The binder covered a surface of the DUF6894 domain-containing protein from a Sphingomonadales bacterium where a helix lies beside an exposed strand edge. One binder strand paired with that edge through backbone hydrogen bonds, while a binder helix rested against the target helix, enclosing hydrophobic side chains. All structures and binding effects described here were computed, not measured.

Target sequence: MPVYHFHVVDEGTMSTPEVCEFANLSVARAEAVRLFGGLVRDRPNIRHDDELCVRVTDDCGLALFDLTLIVTEAPVLRAPIQPIA

Starting minibinder, 64 residues: MKRIILPSDITSEEIGDAIEEALKTPEDEYNFIIPPPGVPPKPGPYDGYLIIYVRLRNYVDENN

Predicted complex (target, then binder):
């Protein structure tokens, strides 16, 4: 079965890749999505500056696909200042 | 990239679920998670909202 290397980049720090076997790229991608969701679930509090990336390569280091998450805080929305009187 | 706008009191589990759901489709579709029922229609402040950008990028065709 094909082997895939999962590289997790969390706040710019790349972890040691996990080596996984899957039947094909479509299966590997589905599992990567599940892993991605799990990594988010394992965070005890989501921050407005969090970044997460999962990059998947083959045995030779060829990039096959990646998943990117950027969490940011929405701007403060207020009523327009009325220039009255 | 898909954009998900969430209330600040959402749990990490709910965020993870929303991300997995958004990534199931390849379309650049804008998703918005509705707050739980009974959330008052307060005018603000909205300085607790999270904006989440997610993307699945394929570098190779699925011709293998």
């Amino acid at each position: 079965m094909p082997v895939y290397h999962f590289h997790v980049v969390d706040e710019g720090t790349m972890s040691t890749p996990e080596v996984c076997e899957f039947a094909n790229l479509s299966v590997a991608r589905a599992e990567a999505v599940r892993l991605f969701g799990g990594l988010v679930r394992d965070r005890p509090n989501i921050r407005h500056d969090d970044e997460l990336c999962v990059r998947v390569t083959d045995d030779c280091g060829l990039a096959l696909f990646d998943l990117t998450l950027i969490v940011t805080e929405a701007p403060v929305l207020r009523a327009p200042i009325q220039p009255i009187a | 990239m898909k954009r998900i706008i969430l209330p600040s009191d959402i749990t990490s589990e709910e965020i993870g679920d929303a991300i997995e759901e958004a990534l199931k489709t390849p379309e650049d579709e804008y998703n918005f998670i509705i707050p739980p029922p009974g959330v008052p229609p307060k005018p603000g402040p909205y300085d607790g909202y999270l904006i989440i950008y997610v993307r699945l990028r394929n570098y190779v065709d699925e011709n293998n």

Each design was made from, and compared with, the best sequence so far, called the reference. Mutations always refer to the binder.

## Design 1

The sequence containing Leu50→Met was predicted to bind the target more tightly. On the pairing strand, leucine had only grazed target Ile46, Val71 and Thr72, whereas methionine packed against Ile46 and Val71. Its longer, flexible side chain probably reached this hydrophobic patch more easily. This design became the reference.

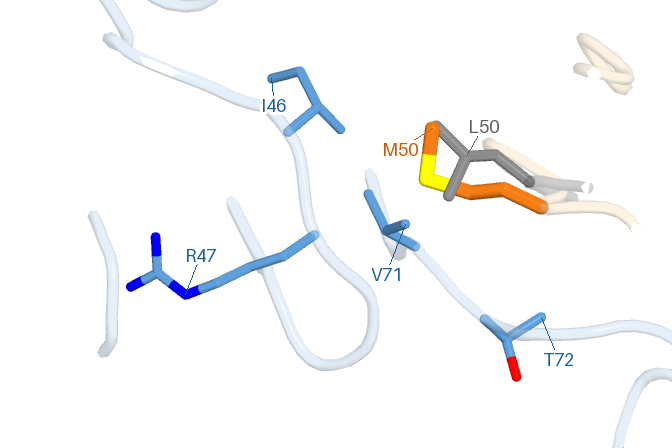
Leu50→Met, with the old side chain gray, the new one orange, and target Ile46, Arg47, Val71 and Thr72 blue. Throughout, dashed lines are the polar contacts of just the one model drawn; only those that persist from model to model count as bonds in the text.

## Design 2

With Asp17→Gln/Val54→Ile/Tyr59→Arg swapped in, the binder ended up weaker in the prediction. Helix position 17 lost its salt bridge to target Arg41, while strand position 54 kept its partners. In the following loop, Arg59 formed a salt bridge with target Asp66 but gave up packing on Phe65 and Asp66. Either loss could have contributed.

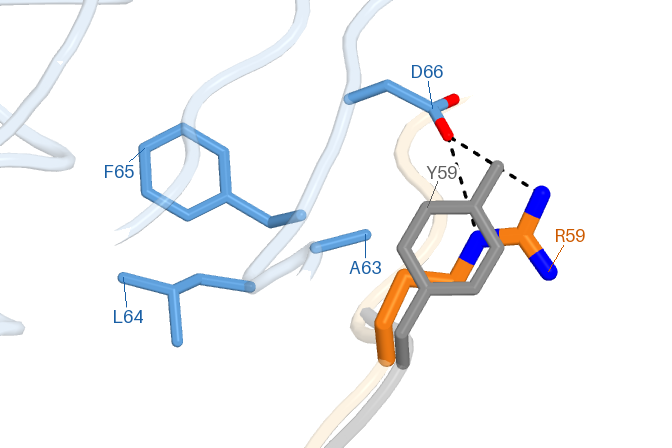
Tyr59→Arg beside target Ala63, Leu64, Phe65 and Asp66.

## Design 3

The computed effect of Arg55→Tyr on binding was strongly detrimental. Tyrosine kept the strand's backbone hydrogen bond to target Thr68 and added packing on Thr68 and Ile70. However, binder Met50 and Ile52 lost contact with target Ile46, and Met50 with Val71, suggesting that accommodating the ring disturbed packing further along the strand.

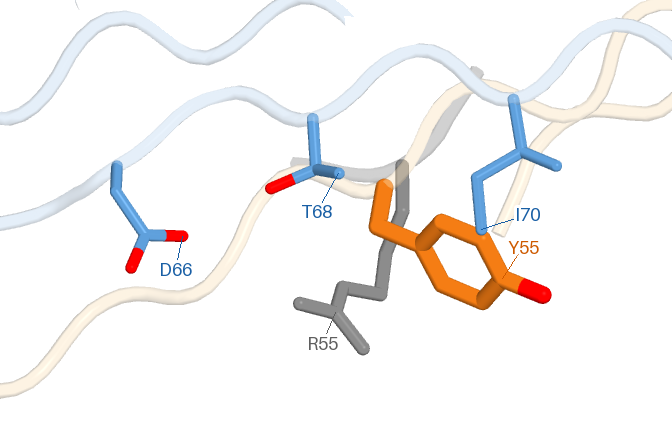
Arg55→Tyr beside target Asp66, Thr68 and Ile70.

## Design 4

Introduced into the binder helix, Glu13→Ser lowered the predicted affinity. Glutamate had lain against target Arg41, which serine scarcely reached. A long, negatively charged side chain probably complements this arginine better than a short, neutral one.

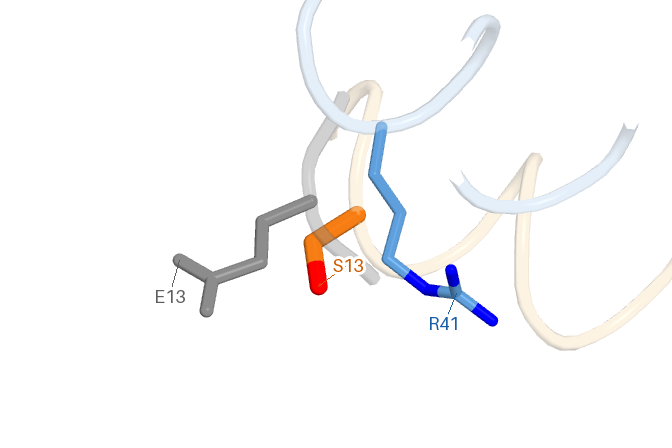
Glu13→Ser beside target Arg41.

## Design 5

Leu56→Met/Tyr59→Val was expected to make a worse binder. Both original residues had packed on target Phe65, and neither replacement did. Valine also lacked the tyrosine's hydrogen bond and packing with target Asp66. This end of the interface apparently loosened, although the two mutations' shares could not be separated.

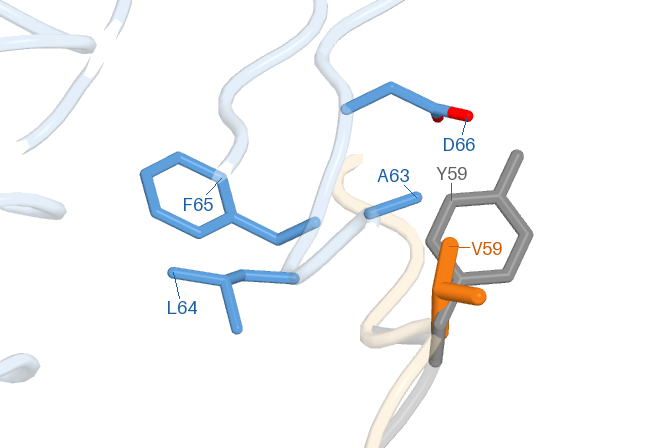
Tyr59→Val beside target Ala63, Leu64, Phe65 and Asp66.

## Design 6

The sequence containing Ile19→Val/Ile51→Val/Val54→Ala bound about as tightly as the reference in the model. Each side chain shrank: helix position 19 lost target Val40, strand position 51 lost Ala74 and Ile81, and position 54 stopped packing on Phe36 and Leu69. The contacts did not explain this tolerance, and the mutations were not kept.

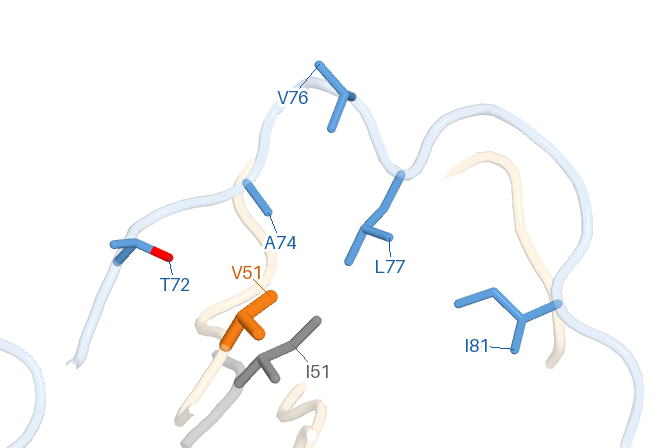
Ile51→Val beside target Thr72, Ala74, Val76, Leu77 and Ile81.

## Design 7

Swapping in Glu20→Asp left a weaker predicted binder. This helix position retained its salt bridge to target Arg41 but no longer rested on Val33 and Arg34. Aspartate has the same charge with one less methylene, so reach seemed to matter here.

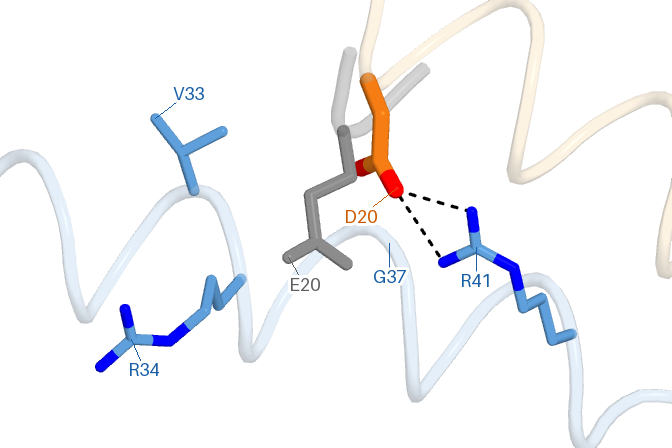
Glu20→Asp beside target Val33, Arg34, Gly37 and Arg41.

## Design 8

The modelled effect of Gly48→Lys/Ile51→Thr was unfavorable. The loop glycine had brushed target Glu73 and Ala74, while lysine found no lasting partner. Thr51 kept its backbone bond to target Thr72 but lost Ala74 and Ile81. Design 6 had tolerated that loss, so the lysine or threonine's polarity may have been responsible.

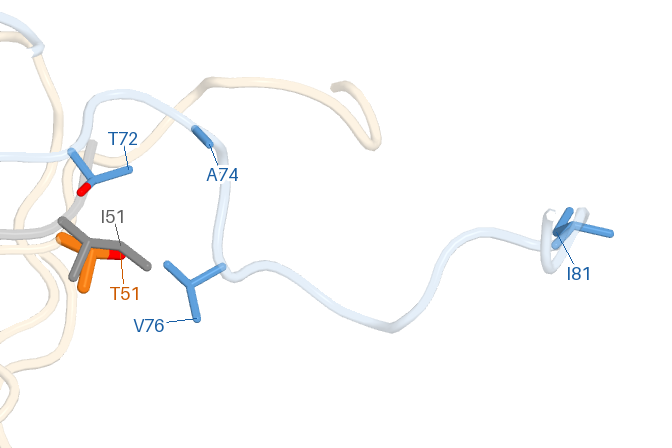
Ile51→Thr beside target Thr72, Ala74, Val76 and Ile81.

## Design 9

Introduced into the pairing strand, Ile52→Trp roughly conserved the predicted affinity. Tryptophan retained target Ile46, Leu69 and Val71 and also reached Val40, but binder Met50 moved from target Ile46 and Val71 to Glu73. Gain and loss may have cancelled, and the reference stood.

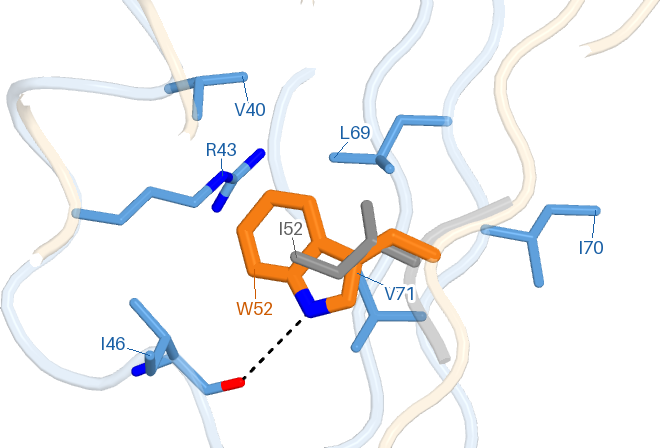
Ile52→Trp among target residues including Val40, Ile46, Leu69 and Val71.

## Design 10

Ile15→Lys was computed to make a worse binder. From the helix, isoleucine had packed on target Val40 and Ile46, whereas lysine only skimmed Val40. These nonpolar residues presumably offered nothing to compensate a charged group for leaving water.

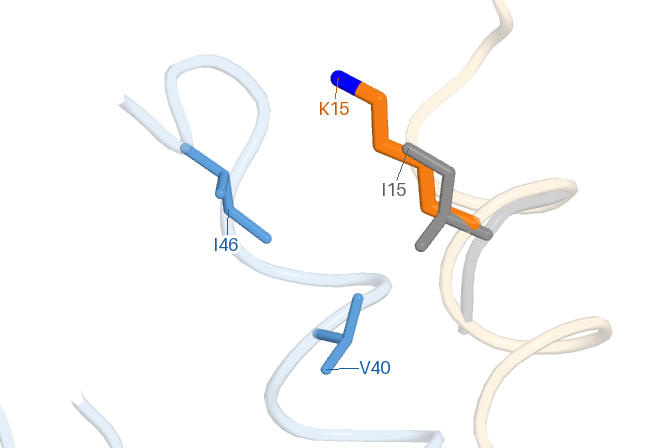
Ile15→Lys beside target Val40 and Ile46.

## Design 11

The sequence containing Ile15→Thr/Gly48→Ser/Val54→Asn was predicted to bind more loosely. Thr15 lost target Ile46, Ser48 remained peripheral, and Asn54 traded target Phe36 and Leu69 for Leu67. The binder shifted, its Tyr49 replacing Ile51 as the backbone partner of target Thr72. Polar groups on the hydrophobic face may have encouraged this slip.

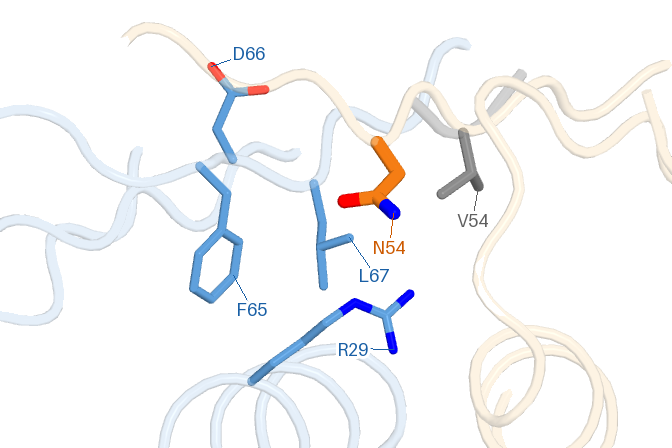
Val54→Asn beside target Arg29, Phe65, Asp66 and Leu67, with the old binder superimposed on the new pose.

## Design 12

With Lys2→Arg/Ser12→Leu/Tyr30→Phe swapped in, the binder ended up stronger in the prediction. In the helix, Ser12 had hydrogen-bonded to the backbone of target Arg43; leucine instead nestled against loop residues Arg43, Asn45 and Ile46. Binder positions 2 and 30 had no persistent target contact before or after, making leucine the likeliest, though unproven, cause. All three mutations entered the reference.

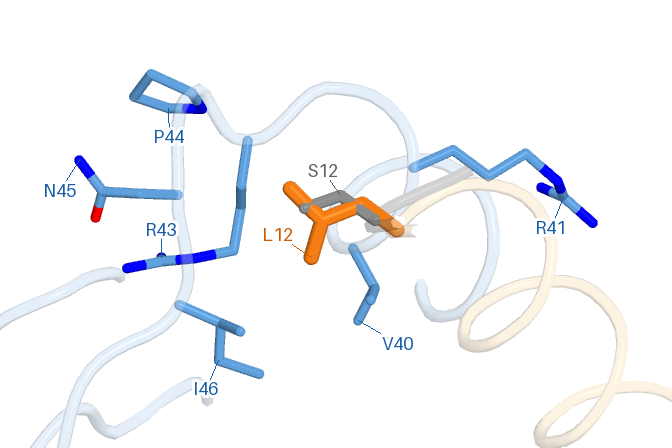
Ser12→Leu beside target Val40, Arg41 and Arg43 through Ile46.

## Design 13

The predicted effect of Ile51→Glu was about neutral. Glutamate preserved both the backbone bond to target Thr72 and the packing on Ala74, suggesting that this strand position served mainly through its backbone. The reference kept isoleucine.

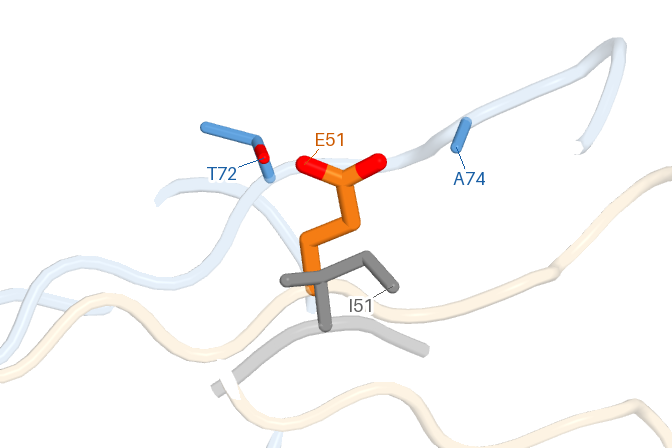
Ile51→Glu beside target Thr72 and Ala74.

## Design 14

Introduced together, Gly16→Ala/Asp61→Glu improved the computed affinity. Glycine had made only glancing contact with target Gly37, Val40 and Arg41, and alanine packed against them. Its methyl group plausibly filled a gap between the helices, and alanine also favors helix formation. Loop position 61 engaged the target in neither form, though its contribution was not isolated. Both mutations were carried forward.

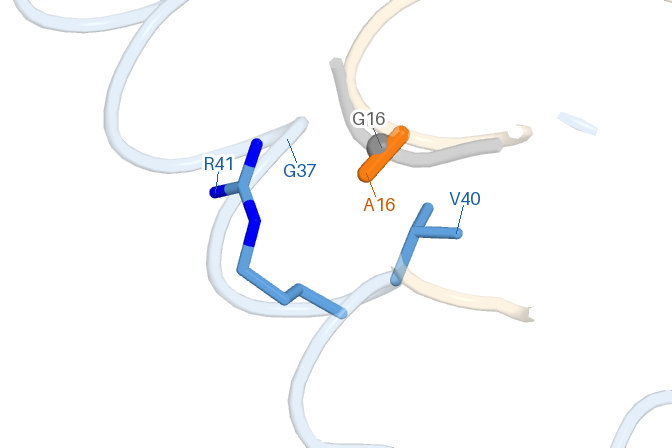
Gly16→Ala beside target Gly37, Val40 and Arg41.

## Design 15

Leu12→Phe/Leu23→Ile/Val54→Asn was expected to make a far worse binder. Phe12 kept leucine's partners and added target Pro44, helix position 23 still met target Val33 and Leu67, and Asn54 lost its packing on target Leu69. Aromatic bulk at the loop or an amide in hydrophobic surroundings could have been costly.

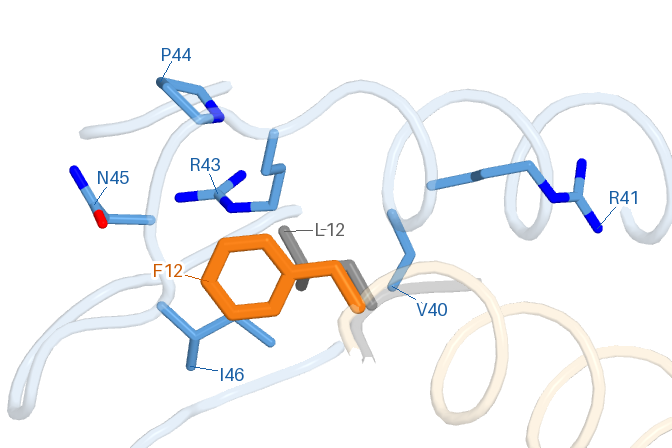
Leu12→Phe beside target Val40, Arg41 and Arg43 through Ile46.

## Design 16

The sequence containing Leu12→Thr/Ile15→Val/Tyr59→Leu bound more loosely in the model. Thr12 gained hydrogen bonds to the target backbone at Arg41 and Arg43, and Val15 packed on target Val40 and Ile46, which Ile15 by then only grazed. Leu59 lost the hydrogen bond and packing with target Asp66. That loss, or the cost of desolvating threonine, may have outweighed the gains.

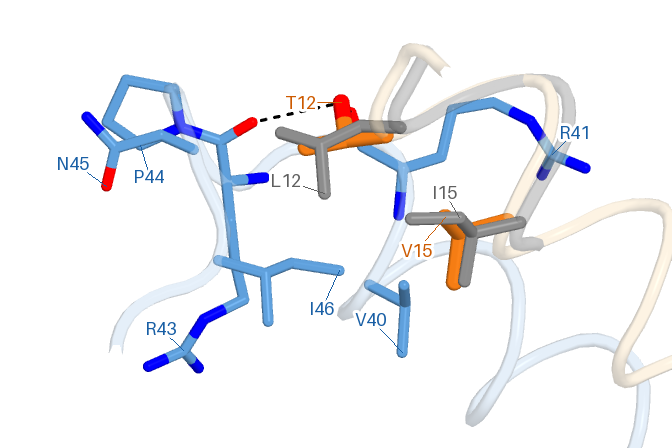
Leu12→Thr/Ile15→Val beside target Val40, Arg41 and Arg43 through Ile46.

## Design 17

Swapping Glu13→Ser into the updated reference gave a weaker predicted binder. Unlike in design 4, serine maintained contact with target Arg41. The repeated penalty therefore pointed toward the missing negative charge more than toward packing.

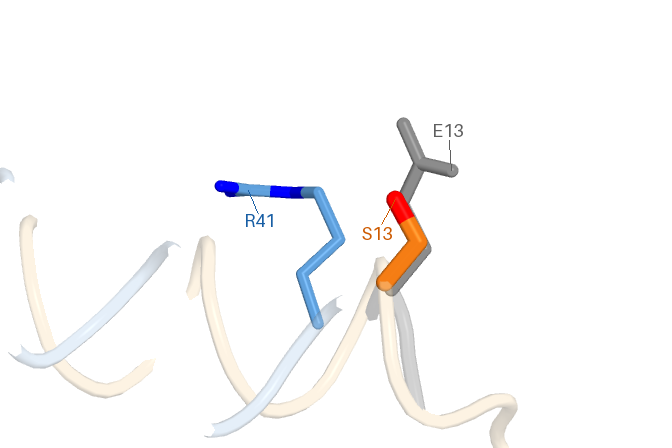
Glu13→Ser next to target Arg41.

## Design 18

The computed effect of Leu12→Tyr was severely detrimental. Tyrosine exchanged packing on target Arg43 for packing and a hydrogen bond at Pro44, while binder Ile52 lost target Ile46. The same Ile52 contact had vanished in the design carrying Phe12, suggesting that an aromatic ring here disrupts neighboring packing.

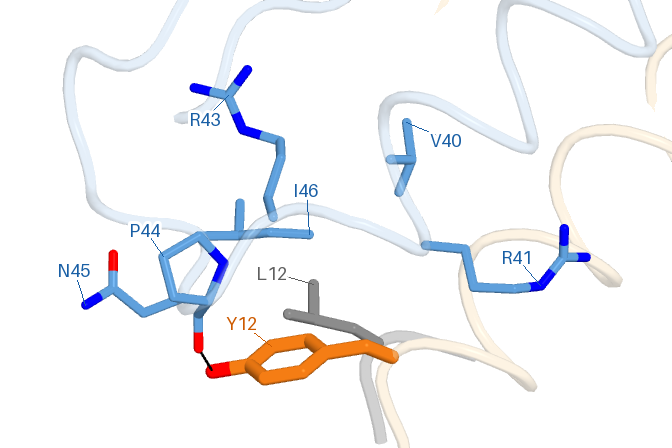
Leu12→Tyr beside target Val40, Arg41 and Arg43 through Ile46.

## Design 19

Introduced into the helix, Ile15→Gln/Ala16→Ser/Glu20→Val greatly compromised the predicted affinity. Position 15 stayed marginal, Ser16 hydrogen-bonded to the backbone of target Gly37 but lost Val40, and Val20 gave up target Gly37 and the Arg41 salt bridge. Binder Leu12 also left the target loop, so the combination probably unseated that end of the helix.

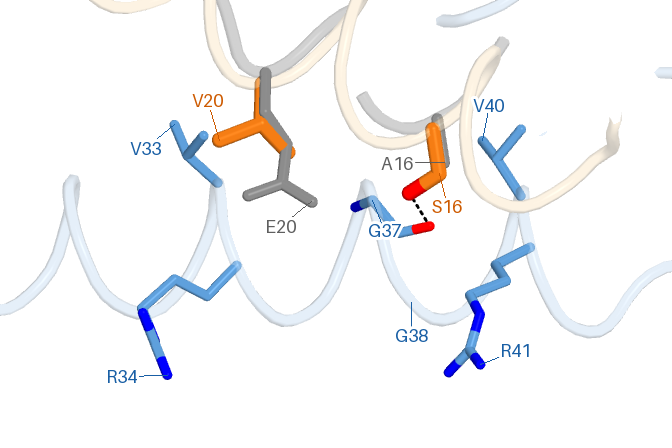
Ala16→Ser/Glu20→Val beside target Val33, Arg34, Gly37, Gly38, Val40 and Arg41.

## What the predictions favor

Design 14 was the best overall, with predicted binding far better than that of the starting sequence. It carried Lys2→Arg/Ser12→Leu/Gly16→Ala/Tyr30→Phe/Leu50→Met/Asp61→Glu.

Final sequence: MRRIILPSDITLEEIADAIEEALKTPEDEFNFIIPPPGVPPKPGPYDGYMIIYVRLRNYVEENN

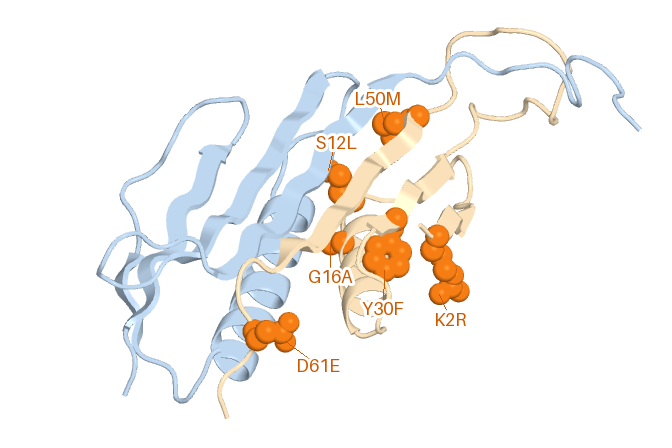
The final complex, with the target pale blue, the binder pale orange, and side chains that differ from the start as orange spheres.

The predictions favor a binder whose backbone pairs with the target from Leu64 to Ala74, with hydrophobic side chains at binder positions 50, 52, 54 and 56. Methionine suits position 50, against target Ile46 and Val71. Tyrosine appears to suit position 59, against target Phe65 and Asp66, although it was only replaced alongside other mutations. Position 51 is permissive, and 52 tolerates tryptophan.

On the binder helix, the favored pattern is leucine at 12 against the target loop, alanine at 16 opposite target Gly37, and nonpolar residues at 15, 19 and 23. Acidic residues at 13, 17 and 20 surround target Arg41, with glutamate's length preferred at 20.

Single mutations argue against tyrosine at binder positions 12 and 55, serine at 13, lysine at 15 and aspartate at 20. Combined mutations argue, less directly, against phenylalanine at 12 and polar side chains at 15 and 54.